Changing a minibinder against Rhizobium OsmY

The target is osmotically-inducible protein OsmY from an unclassified Rhizobium, possibly a single domain of it: MPVRERHLQLVHSRPANAADLESEVSASLHRAGDIDATYIFVSAHEGDVTLAGWVPLYTQIERAADVAWGVGGVRHVLNELSCSL

Starting binder: SVITEEELKRLYDELHEVVKRAKSKEEALREARKVFERFVRENGFSPQEARDLKEIMKKEKNRLLARLYRSIKDEKKQREVMKLLVEVLEELLQ

Predicted complex (target, then binder):
Amino acid sequence: MPVRERHLQLVHSRPANAADLESEVSASLHRAGDIDATYIFVSAHEGDVTLAGWVPLYTQIERAADVAWGVGGVRHVLNELSCSL
Amino acid sequence: SVITEEELKRLYDELHEVVKRAKSKEEALREARKVFERFVRENGFSPQEARDLKEIMKKEKNRLLARLYRSIKDEKKQREVMKLLVEVLEELLQ
């Protein structure tokens, strides 16, 4: 009898390019050096990026949006970040 | 095997709830592991499929956390629960 490893896959409910954009924006935020991205949650739908969550410094709120806007493929940034002190 | 978007959302909702009810990080992690293991068992996932589930959860984590963030009020208690959930997920999904 054949034995195969079964794999689990997520049923695709959104375009793959949205997932790629989320990953690129998230990576850019982590690379920025002046942003603590630990509690930033990025989501994207077609070129519309949402930044959700918290940053430790108020100045990082707008800085995070600036970084996201600089990523190729981003058409709009909705900045929902708050400062958590 | 496959997992649906709605099943993944429900799994994250369950993790959020056990973390919210926990009295310590150690309890939160213990309860989160039980949620994960029950989900694997109830779906009959193999060890490879359970590893795949962790990878899916890691890949989709930020989007699902953004969904949870939008569902809560930005108050100190809810913020602390979400930050604890992030920490628990880092350990759970290793």

All structures and outcomes here are computed, so every statement about binding is a prediction rather than a measurement.

1. Problem: The parent, meaning the best design so far, is initially the starting binder. In its third helix, N62 hydrogen-bonds to target S26 and touches F41, while R63 lies against target R14, E22 and S43. What does N62→I + R63→K do? Solution: The modelled interface deteriorates sharply. The variant finds no reliable placement on the target, so its contacts cannot explain the loss.

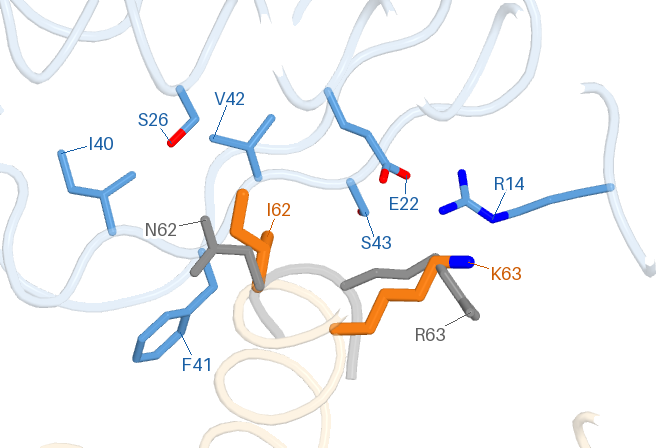
N62→I + R63→K laid onto the parent's pose near target R14, E22, S26 and F41, with old side chains gray, new ones orange and target residues blue. Dashes in these pictures mark polar contacts in a single prediction; the description keeps to bonds found in a majority of the models.

2. Problem: Binder Y69, in helix 3, covers target F41, A52, G53 and W54. How does Y69→G fare? Solution: The modelled interface holds level, and the parent stays. Glycine only grazes target A52 and G53, suggesting that the ring is dispensable despite its broad contact.

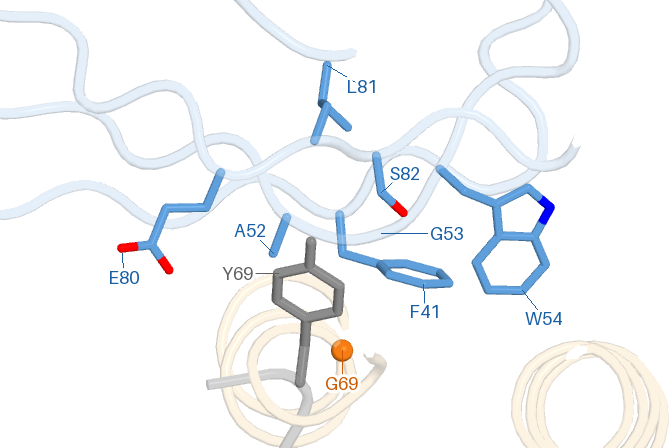
Y69→G beside target F41, A52, G53 and W54.

3. Problem: Binder Q48 in helix 3 touches target H7, and K83 in helix 4 rests on target Y39. What follows from Q48→M + K83→L? Solution: The modelled interface deteriorates. M48 reaches target E5 and H7, and L83 still meets Y39. Losing lysine's charge beside an aromatic ring may matter, but neither change is isolated.

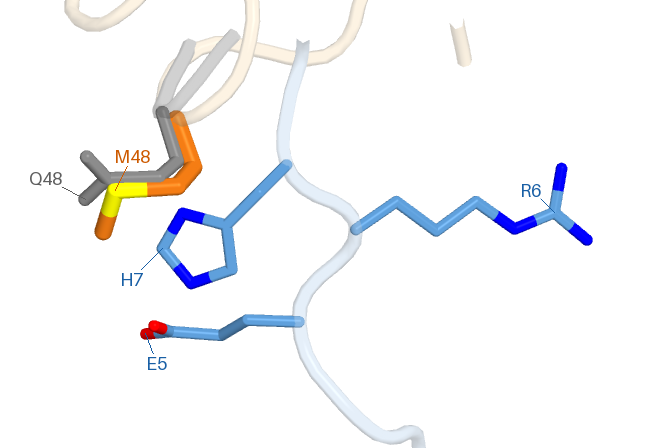
Q48→M beside target E5, R6 and H7.

4. Problem: Binder D52, in helix 3, hydrogen-bonds to target H7 and the backbone of target L8. R79, in helix 4, touches target W54 and S84. What about D52→E + R79→K? Solution: There is little change in the modelled interface, and the parent stays. E52 keeps both hydrogen bonds, while K79 remains on target W54 and bonds to S82. Preserving both charges probably helps.

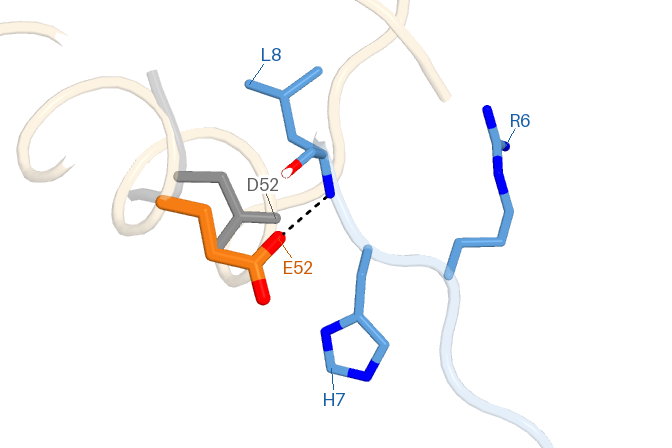
D52→E beside target R6, H7 and L8.

5. Problem: Binder Y69 lies on the target patch around F41 and W54, and V86, in helix 4, touches target Y39 and F41. What does Y69→R + V86→I bring? Solution: A large deterioration of the modelled interface. I86 keeps valine's partners, but R69 touches only target F41 and A52, and binder R70 loses its salt bridge to target E80. Since glycine is tolerated at 69, an ill-placed charge is a likelier cause than the missing ring.

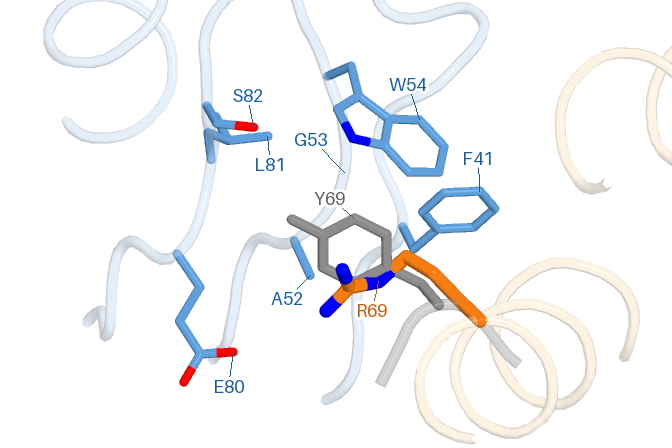
Y69→R beside target F41, A52, W54 and E80.

6. Problem: Binder F45, in a loop, rests on target L8, and Y69 on the F41 patch. How does F45→M + Y69→R compare? Solution: Again the modelled interface deteriorates greatly. M45 keeps target L8, and R69 touches target F41, A52 and W54, even forming a salt bridge with E80. Arginine is common to both losses and probably suits this largely nonpolar patch poorly, though it is never tested alone.

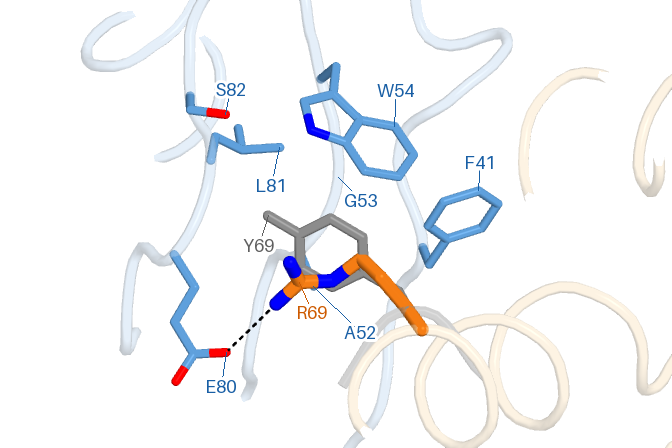
Y69→R near target F41, W54 and E80.

7. Problem: Binder I3 sits in a strand that pairs with the backbone of target Q9 and V11, and its side chain touches target L8 and L10. What is the effect of I3→L? Solution: The modelled interface improves, and this variant becomes the parent. L3 has the same partners and backbone bonds, so the contacts leave the gain unexplained. Leucine's shape may fit the two target leucines better.

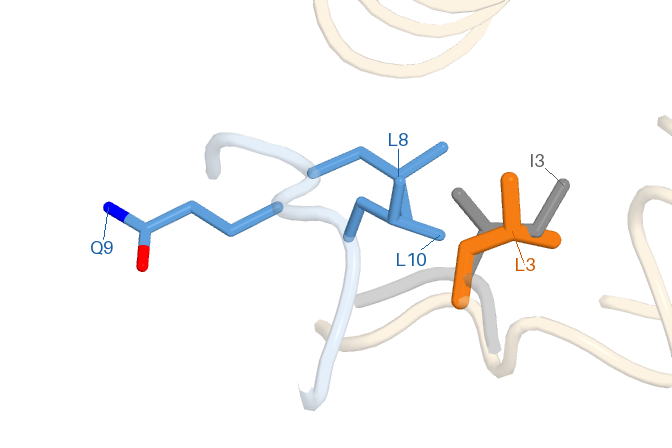
I3→L beside target L8, Q9 and L10.

8. Problem: Binder Q48 now touches target E5 and H7, and D52 bonds to target H7 and L8. What happens with Q48→M + D52→I? Solution: The modelled interface is about as good as before, and the parent stays. M48 only brushes target E5, while I52 lies against target H7 and L8 without hydrogen bonds. Nonpolar contact can apparently replace those bonds.

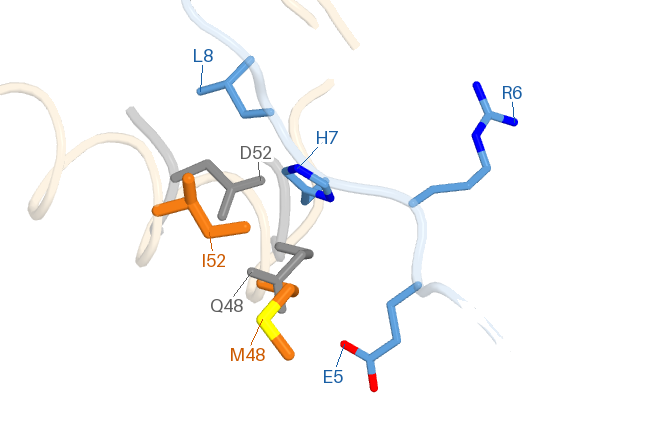
Q48→M + D52→I beside target E5, R6, H7 and L8.

9. Problem: Binder E49, in helix 3, forms a salt bridge with target R6 and touches H7 and L8. R63 lies by target R14 and S43. What does E49→Q + R63→I do? Solution: The modelled interface deteriorates severely. Q49 trades the salt bridge for a bond to the backbone of target R6, and I63 touches target E22 instead. Either lost charge could matter. Both variants that replace R63 fare badly, hinting that arginine is useful despite the like charge of target R14.

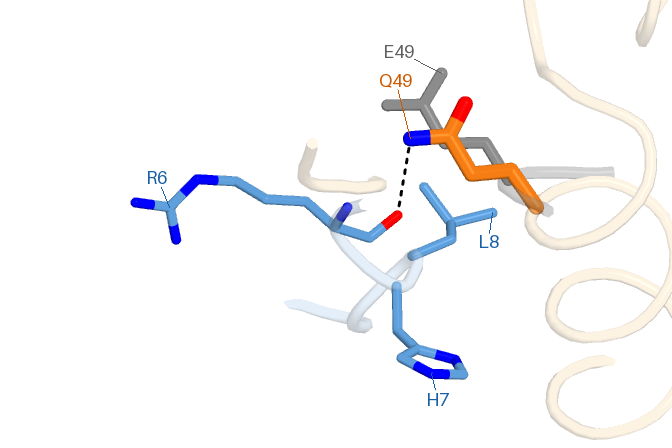
E49→Q beside target R6, H7 and L8.

10. Problem: Binder Q48 contacts target E5 and H7. How does Q48→D fare? Solution: The modelled interface hardly shifts, and the parent stays. D48 just skims target R6, and binder D52 loses its bond to target H7. These contacts seem to contribute little.

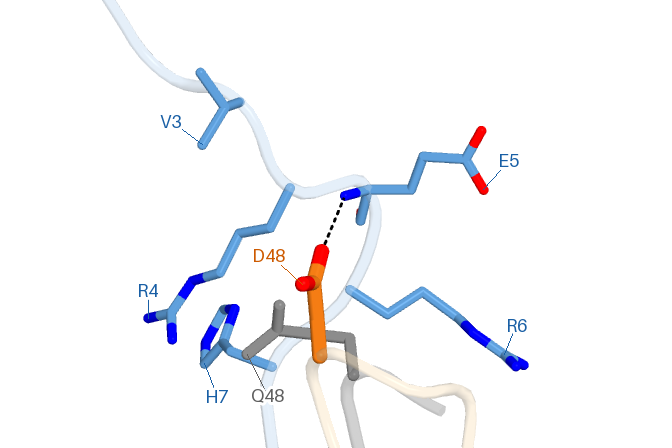
Q48→D beside target E5, R6 and H7.

11. Problem: Binder E5, in helix 1, lightly touches target L10 and V11, while Q48 meets target E5 and H7. What comes of E5→K + Q48→N? Solution: The modelled interface deteriorates. Yet K5 touches target L10 and bonds to the backbone of H12, and N48 bonds to target H7 and the backbone of R6. These contacts do not explain the loss. Position 48 tolerates other residues, so the charge reversal is the likelier cause.

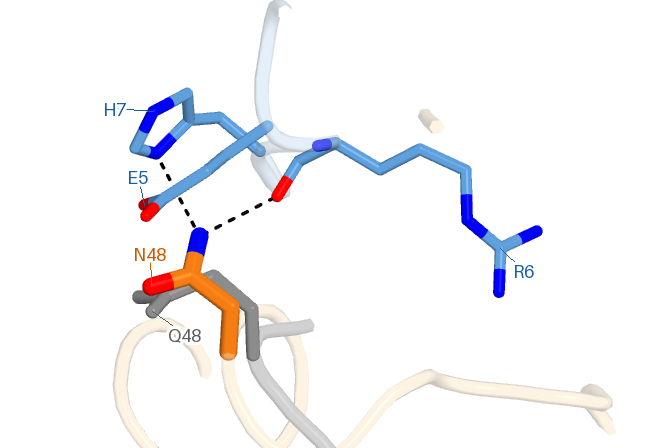
Q48→N beside target E5, R6 and H7.

12. Problem: Binder D52 bonds to target H7 and L8. E60, also in helix 3, touches target L10 and forms a salt bridge with R14. What about D52→F + E60→Q? Solution: Here the modelled interface deteriorates. F52 contacts target H7 and L8 without hydrogen bonds, and Q60 keeps target L10 and hydrogen-bonds to R14. Isoleucine at 52 gives up the same bonds at no net cost, so the ring's bulk may be responsible.

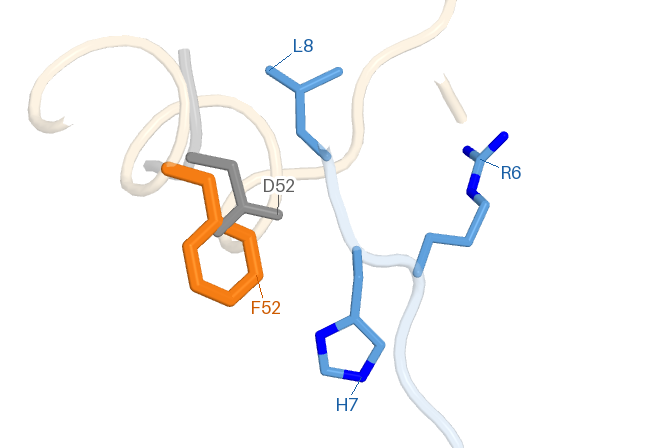
D52→F beside target R6, H7 and L8.

13. Problem: Binder E60 meets target L10 and pairs with R14. What does E60→L do? Solution: The modelled interface stays much the same, and the parent is kept. L60 retains target L10, while binder R63 gains a salt bridge with target E22. The bridge to R14 appears expendable, which strengthens the suspicion of F52 in the previous variant.

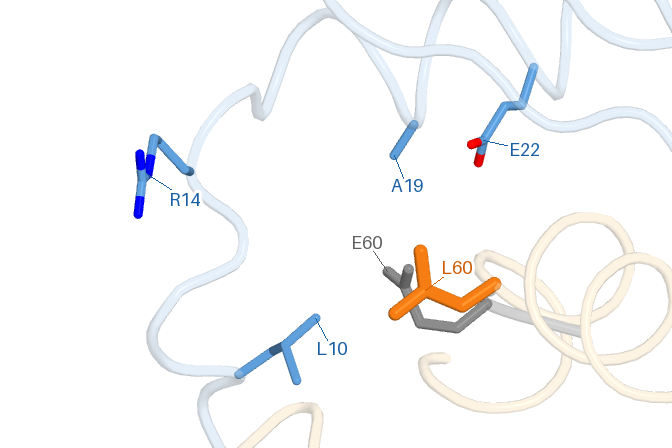
E60→L beside target L10, R14, A19 and E22.

14. Problem: Binder F45 rests on target L8, and I56, in helix 3, spans target L8, Q9 and L10. How does F45→L + I56→A compare? Solution: The result is a deterioration of the modelled interface. L45 still reaches target L8, but A56 has no lasting contact. Alanine probably leaves a gap over the target's leucines, though the change at 45 may contribute.

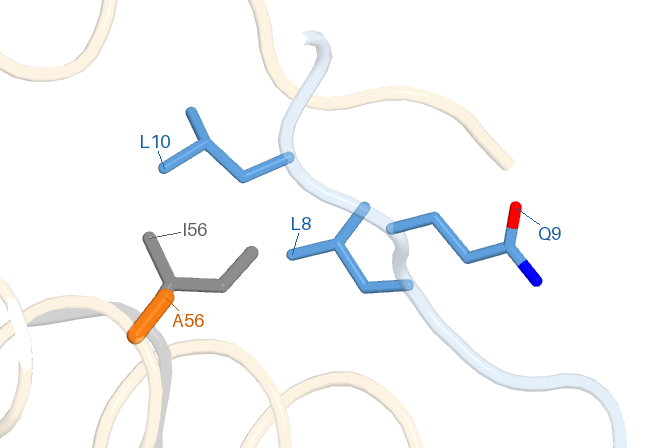
I56→A beside target L8, Q9 and L10.

15. Problem: In the parent's third helix, R51 grazes target E5, and N62 only brushes target S26, I40, F41 and V42. What follows from R51→K + N62→E? Solution: The modelled interface is essentially unchanged, and the parent stays. K51 makes no consistent contact, while E62 hydrogen-bonds to target S26. A different polar residue seems acceptable at 62.

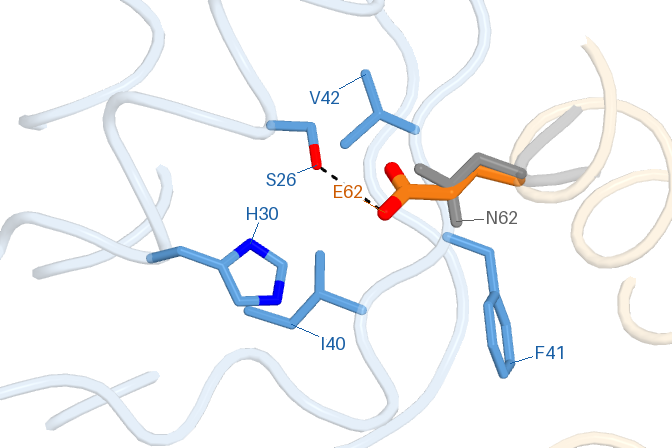
N62→E beside target S26, I40, F41 and V42.

16. Problem: Binder K83 lies against target Y39 and W54. What is the effect of K83→D? Solution: The modelled interface deteriorates steeply. D83 touches and hydrogen-bonds to target Y39 but no longer reaches W54. A long, positive side chain probably suits these rings better than a short acid, consistent with the earlier loss involving leucine.

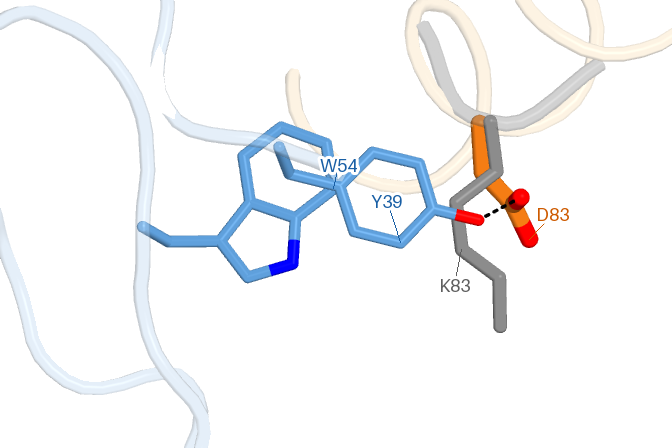
K83→D beside target Y39 and W54.

17. Problem: Binder A66, in helix 3, touches target F41, while V81, in helix 4, has no regular target contact. What does A66→S + V81→I bring? Solution: The modelled interface improves, and both changes pass into the new parent. S66 still touches target F41 and I81 stays out of the interface, so the contacts show no cause and neither change can claim the credit.

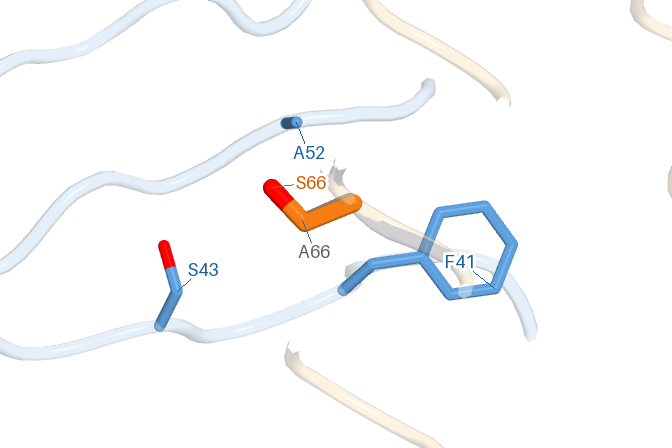
A66→S beside target F41, S43 and A52.

18. Problem: Neither binder K59, in helix 3, nor Q78, in helix 4, keeps contact with the target. What happens with K59→S + Q78→R? Solution: The modelled interface improves, and both changes are kept. Neither new residue engages the target steadily, but binder N62 and S66 now hydrogen-bond to the backbone of target V42, while E60 loses its bridge to target R14. A small repositioning of helix 3 may explain the gain.

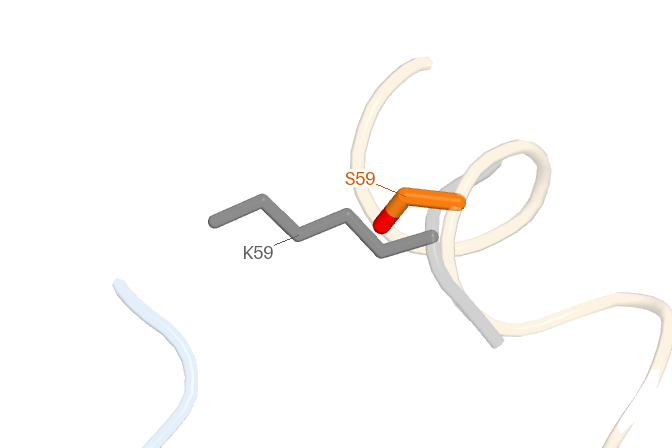
K59→S, with no target residue close enough to be drawn.

This last variant is the best overall. It carries I3→L + K59→S + A66→S + Q78→R + V81→I, and its modelled interface is confidently predicted and greatly improved over the start.

Final binder: SVLTEEELKRLYDELHEVVKRAKSKEEALREARKVFERFVRENGFSPQEARDLKEIMKSEKNRLLSRLYRSIKDEKKRREIMKLLVEVLEELLQ

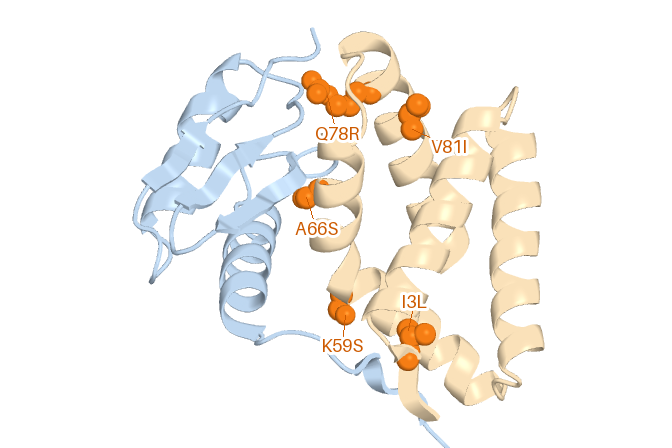
The final complex, with the target pale blue, the binder pale orange and side chains that differ from the start as orange spheres.

For this target, the predictions favor a binder strand paired with target H7, Q9 and V11, and substantial nonpolar side chains around target L8 and L10: leucine at binder position 3, supported by F45, L53 and I56. On the target's aromatic patch of Y39, F41 and W54, the best model places binder L65, M82 and V86, with long, positive side chains at 79 and 83. Polar N62 and S66 bond to the backbone of target V42. Binder E5, E49 and R63 look worth keeping, although each is changed only alongside another residue. Positions 48 and 60 appear permissive, and 69 accepts tyrosine or glycine.

The predictions argue most clearly against aspartate at 83. On evidence from paired changes, they also disfavor arginine at 69, phenylalanine at 52 and alanine at 56. An added hydrogen bond or salt bridge does not by itself ensure a better modelled interface.